# Designing a minibinder against a TubC docking domain protein

The target was a TubC N-terminal docking domain-containing protein from Caldalkalibacillus. The site lay mainly on its β-strands, where aromatic side chains sat beside glutamates.

Target sequence: MPDVADIIQQYTHMGYVLKTDGFRLGVPKQMPREQAELLFQHKREVIAHLCDRQAKQAGFVIGVPGEIYFATVRRAIGYEMTVYMERQETTWQVWRETYTKGKPTATKDIYKGTSFTTALQKAIRYIQAVRR

Starting binder, a helical design of 94 residues: ALEELRRIAEFFRERGERFGILYSILMNFIGTTSERAAYKMFKGLLRFALDYYPDDEELRRLAEEAERRATRENIAEELLRVLEYFVERARREE

Computed backbone of the complex, before any changes:
Amino acid sequence: MPDVADIIQQYTHMGYVLKTDGFRLGVPKQMPREQAELLFQHKREVIAHLCDRQAKQAGFVIGVPGEIYFATVRRAIGYEMTVYMERQETTWQVWRETYTKGKPTATKDIYKGTSFTTALQKAIRYIQAVRR
Amino acid sequence: ALEELRRIAEFFRERGERFGILYSILMNFIGTTSERAAYKMFKGLLRFALDYYPDDEELRRLAEEAERRATRENIAEELLRVLEYFVERARREE
């Protein structure tokens, strides 16, 4: 099985821009049919790699490739928050869990929608707002 | 089982240059209140462990068995079985 990361890097070097919402893979119209078919043959892995790369660049830990990412914000001793991004059947869900010493975990939904990029931006902005 | 998993997390933390990703995922498995996220992190931990020792057939057998047996009630015990083997394997390399 070819290494998906190497294939993606090769196509990116050639100038092809690959896109995904976390469920579908978008390739440029000018991509030769054989190359596009190879990517779609490994669609799940290609999508996961593209999502992983964006999440990692934004400072998230890859819990499961293409499926769940998280980032922890430690605000004080005994006070932490983790933001989760999870791929569900048709949507991305973003929520946070706050861990305060001596208190039950508090949860809050942040976003639910069909676009990975939107979910990631919502997660980043929530973290930025909490850090201020 | 959670107490034993915390001790394993400490093993990973002490060796964070190599096992930092396992530490991060394990602590989130232990801490999250989401059963769905915990199950995904359980599967992720099994797969990351296999990546460290891809030719270890016993580790693969244990991971496959744990994934097959896991339920809401026993998922921490199933994870512990696999990670105890993993830690023992890692200690032998030291």

All structures and binding effects here were computed estimates, which experiments would have to confirm. Each variant was built from, and compared with, the best design so far, called the incumbent.

## A37→L

Binder A37, in helix 3, rested against target W95. Replacing it with leucine was predicted to weaken binding greatly. No reliable pose emerged, suggesting that the branched side chain lacked room.

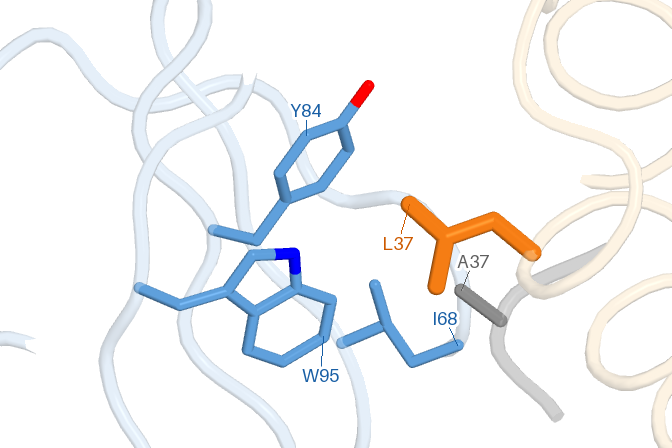
A37→L near target I68, Y84 and W95, with the old side chain gray, the new one orange and target residues blue. Dashes in these pictures mark polar contacts in a single prediction; the text follows the consensus of the predictions, so the two can differ.

## A37→N

The same alanine against target W95 became polar asparagine. This replacement yielded a far looser binder in the model. The placement was again uncertain; an amide may have been both too bulky and costly to bury.

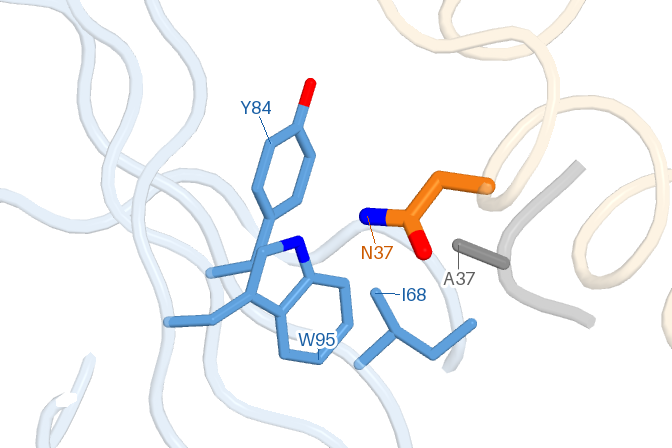
A37→N near target I68, Y84 and W95.

## M41→E

Binder M41, in helix 3, lay against target F70. Glutamate there sharply weakened computed binding. The binder found no convincing pose, probably because a carboxylate gave up water with nothing to pair with on this hydrophobic surface.

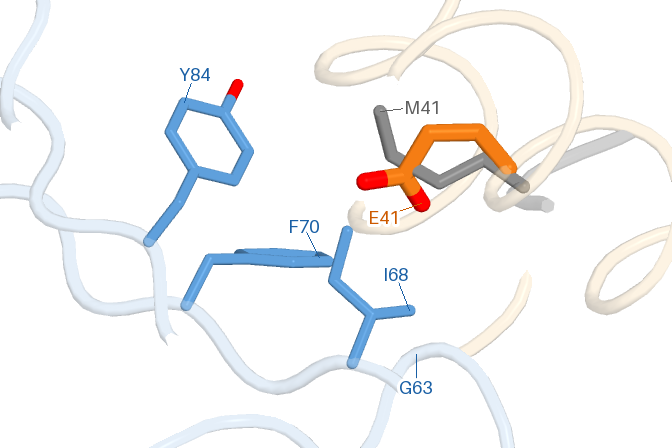
M41→E, overlaid on the earlier pose, near target I68, F70 and Y84.

## N28→R

Binder N28, in helix 2, touched target F70 and Y84 and hydrogen-bonded to the latter. Here is what arginine did: it raised predicted affinity. R28 kept F70, touched T82 and hydrogen-bonded to T82 and Y99, while binder M41 gained target Y84. Arginine's length likely let it cover a ring and still reach distant hydroxyls. This variant became the incumbent.

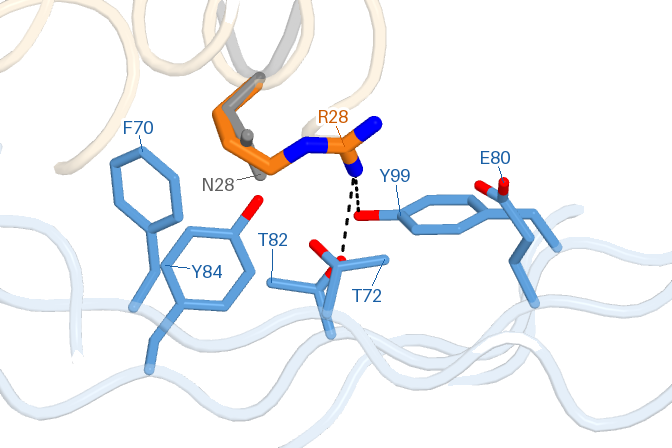
N28→R near target F70, T82, Y84 and Y99.

## R36→K

Binder R36, in helix 3, formed a salt bridge with target E86, hydrogen-bonded to Q93 and touched Q88. Lysine was predicted to weaken binding severely. No dependable pose remained. Charge was conserved, so arginine's reach and its broad, hydrogen-bonding guanidinium group probably mattered.

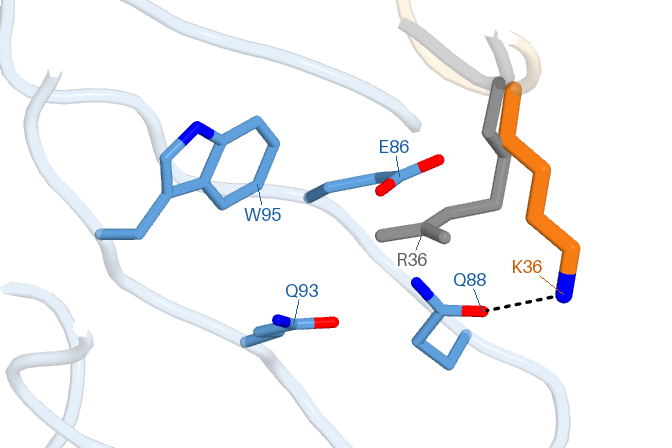
R36→K near target E86, Q88 and Q93.

## M41→F and D55→E

Binder M41 now touched target F70 and Y84, while the binder's loop residue D55 had no steady contact. Phenylalanine and glutamate, applied together, yielded a tighter modelled binder. F41 added target G63 and I68, and binder R28 gained packing and a hydrogen bond with target Y84. E55 stayed out of the interface. A ring filling the hydrophobic patch was a plausible explanation, but neither replacement was tested alone. Both were carried forward.

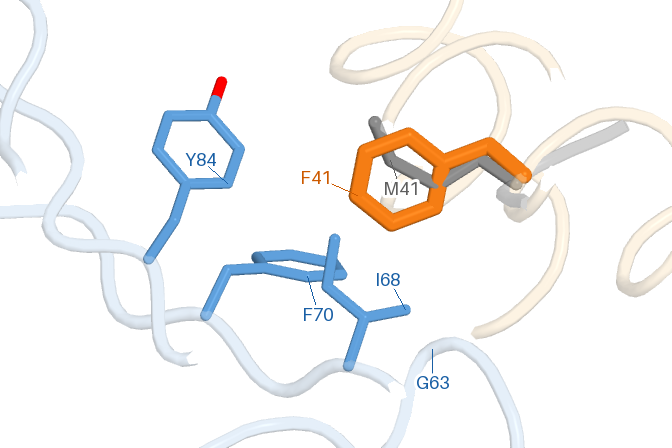
M41→F near target G63, I68, F70 and Y84.

## A37→M

Binder A37 still rested on target W95. Flexible methionine in its place greatly weakened predicted binding. M37 reached target I68, Y84 and W95, but binder R28 traded its hydrogen bond to target Y99 for one to T72, and binder T32 lost its bond to target E97. The added bulk apparently disturbed neighboring contacts.

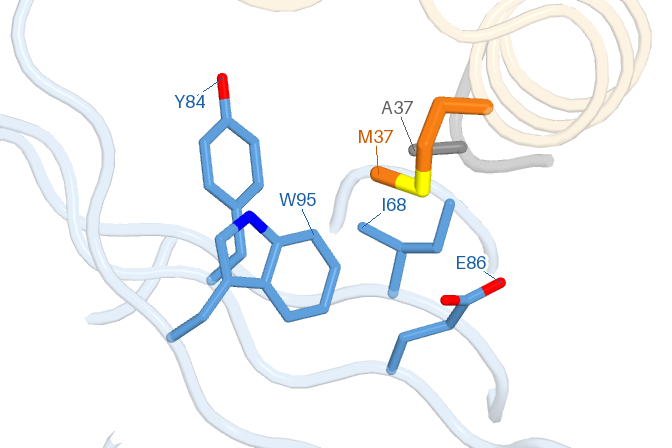
A37→M near target I68, Y84 and W95.

## A37→R

Arginine next replaced the alanine facing target W95. It lowered computed affinity substantially. R37 touched W95 and formed a salt bridge with target E86, yet binder R28 and T32 lost their hydrogen bonds to target Y99 and E97. The new ion pair seemingly could not pay for the crowding.

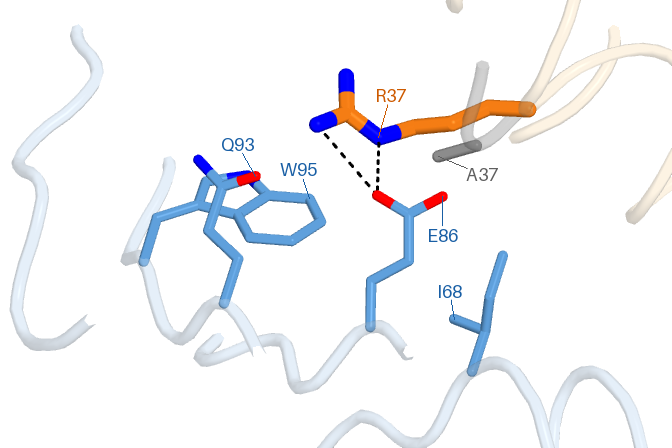
A37→R near target E86 and W95.

## S34→E and F48→V

Binder S34, in a loop, grazed target W95 and E97, while binder F48, in helix 3, brushed target I62 and G63. Glutamate and valine together were predicted to weaken binding greatly. The pose became unreliable. Repulsion from E97 or lost hydrophobic bulk could each have contributed.

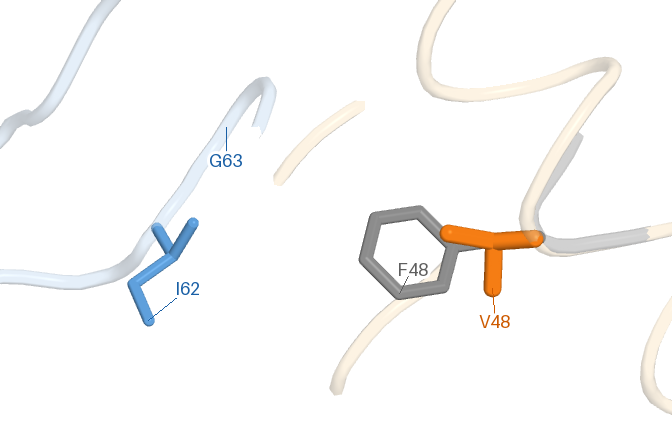
F48→V, overlaid on the earlier pose, near target I62 and G63.

## K40→Y

Binder K40, in helix 3, formed salt bridges with target E67 and E86, touched I68 and hydrogen-bonded to the R87 backbone. Tyrosine yielded a much looser binder in the calculations. No credible pose was found, probably because a neutral ring could not replace a cation between two carboxylates.

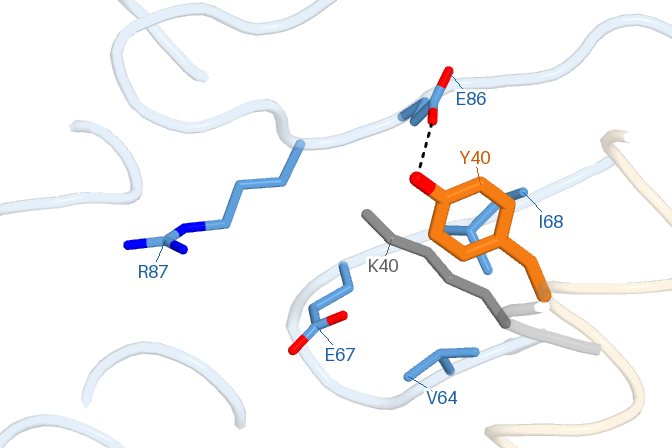
K40→Y near target E67, I68, E86 and R87.

## I25→M

Binder I25, in helix 2, sat against target G63 and F70. Methionine there strongly weakened modelled binding. M25 kept only G63, and binder S24 also lost target F70. Isoleucine's compact, branched shape likely fitted better than an equally hydrophobic flexible chain.

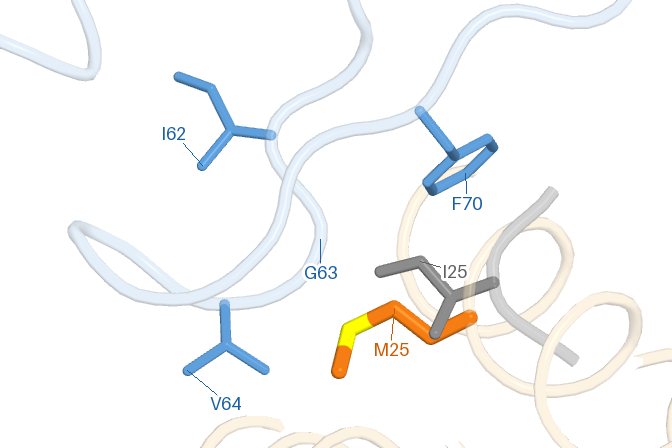
I25→M near target G63 and F70.

## G44→I

Binder G44, in helix 3, made only glancing contact with target G63 and V64. Isoleucine lowered predicted affinity sharply. I44 pressed on target G63 and F70, but binder I25 lost G63 and binder S24 lost F70. Glycine had probably allowed a close approach that the new side chain obstructed.

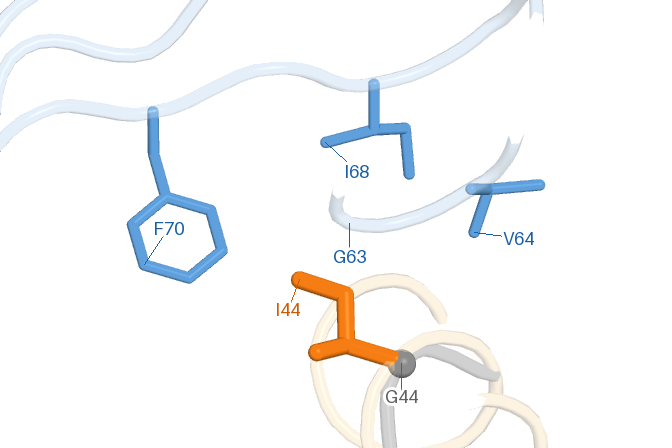
G44→I near target G63, V64 and F70, with the old binder overlaid on the new pose.

## K40→E

The binder's lysine bridging target E67 and E86 became glutamate. This charge reversal was predicted to weaken binding greatly. The model could not place the binder reliably, consistent with repulsion among neighboring carboxylates.

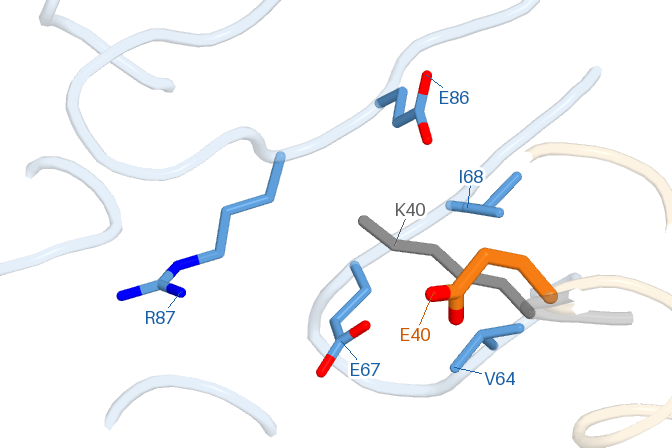
K40→E near target E67, E86 and R87.

## T33→H

Binder T33, in the loop before helix 3, touched target T105 and hydrogen-bonded to E97 through both backbone and side chain. Histidine yielded a tighter predicted binder. H33 lay against target Y99, and the pose shifted. Binder I21 reached target P65, binder I25 moved from target G63 and F70 to V64, and binder R28 hydrogen-bonded to the target's I62 backbone. Ring packing and the new seating may together have outweighed the lost bonds. This variant became the incumbent.

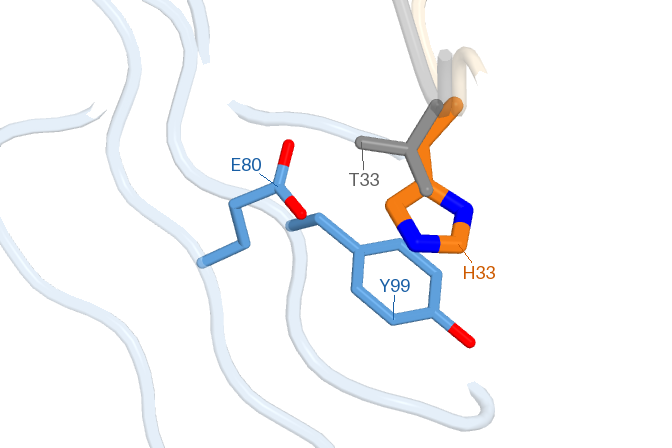
T33→H near target E80 and Y99, with the old binder overlaid on the new pose.

## I21→W

Binder I21, in helix 2, now touched target P65. Tryptophan there left computed binding about as it was. W21 kept P65 and added target I62, suggesting room for bulk but little reward for it. The incumbent stayed.

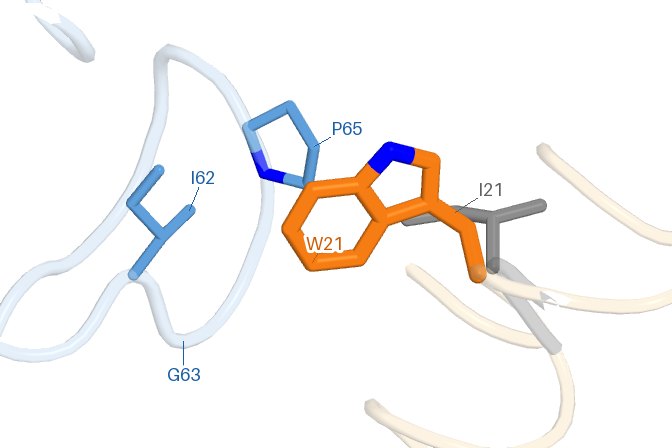
I21→W near target I62 and P65.

## R36→K

In the shifted pose, binder R36 still engaged target E86 and Q93 and also lay against W95. Lysine lowered predicted affinity steeply. As before, no trustworthy pose resulted, reinforcing the inference that charge alone was insufficient.

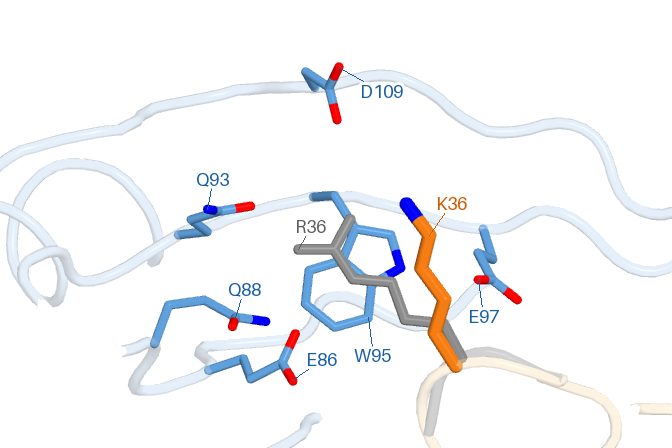
R36→K, overlaid on the earlier pose, near target E86, Q93 and W95.

## R47→N

Binder R47, in helix 3, formed a salt bridge with target E67 but also touched the like-charged target R44. Asparagine had essentially no effect on predicted binding. N47 made no lasting contact, so the lost attraction and relieved repulsion may have cancelled. The incumbent kept R47.

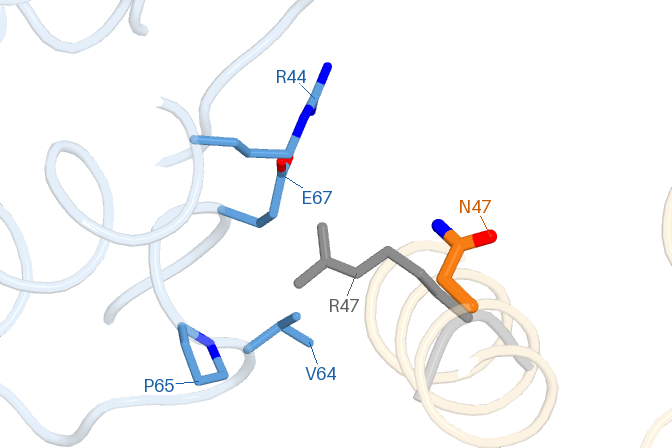
R47→N near target R44 and E67.

## S34→A and A37→Q

Binder S34 and A37 both now touched target Y84, and S34 hydrogen-bonded to target E97. Alanine at 34 with glutamine at 37 yielded a far looser modelled binder. Its placement was uncertain. Crowding at 37 would fit earlier variants, though the missing hydroxyl might also have mattered.

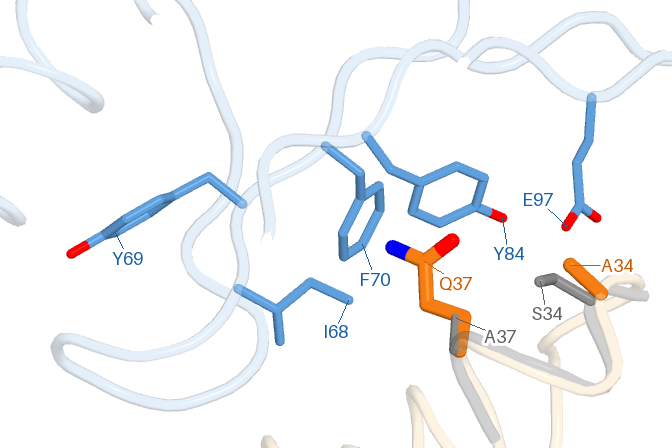
A37→Q and S34→A, overlaid on the earlier pose, near target Y84 and E97.

## A37→R

Binder A37, resting on target Y84, became arginine, this time alongside H33. The replacement greatly weakened computed binding. R37 again reached target W95 and paired with E86, but the pose moved. Binder R28 exchanged the target's I62 backbone for a salt bridge with E80, and binder I21 and I25 lost target P65 and V64. Bulk had apparently unseated the binder.

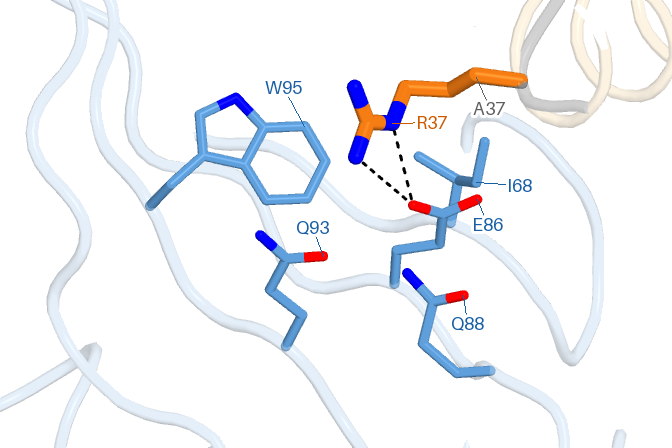
A37→R near target E86 and W95, with the old binder overlaid on the new pose.

## What the target wanted from a binder

The best design carried N28→R, T33→H, M41→F and D55→E. It was predicted to bind far better than the starting design, with a confidently modelled interface.

Final sequence: ALEELRRIAEFFRERGERFGILYSILMRFIGTHSERAAYKFFKGLLRFALDYYPEDEELRRLAEEAERRATRENIAEELLRVLEYFVERARREE

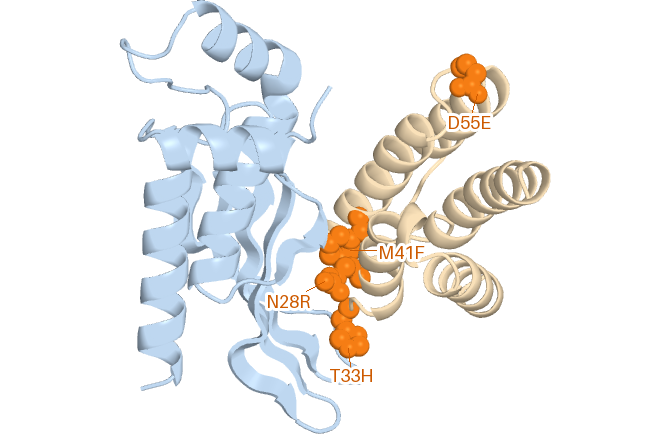
The final complex, with the target pale blue, the binder pale orange and side chains differing from the start as orange spheres.

The predictions favored a hydrophobic center, with binder F41 on target G63, I68 and F70 and branched binder I25 on target V64. Beside it, they favored arginine at binder position 28, spanning target F70 and the I62 backbone, and histidine at 33 against target Y99.

The target's acidic patch called for particular cations: binder K40 between E67 and E86, and arginine rather than lysine at binder position 36, engaging E86, Q93 and W95. Binder positions 21 and 47 tolerated the replacements tried.

The predictions argued against glutamate at binder position 40 or 41, and against enlarging binder A37 or G44. At those small residues, added contacts came at the expense of others, so a close overall fit appeared to matter more than extra bulk.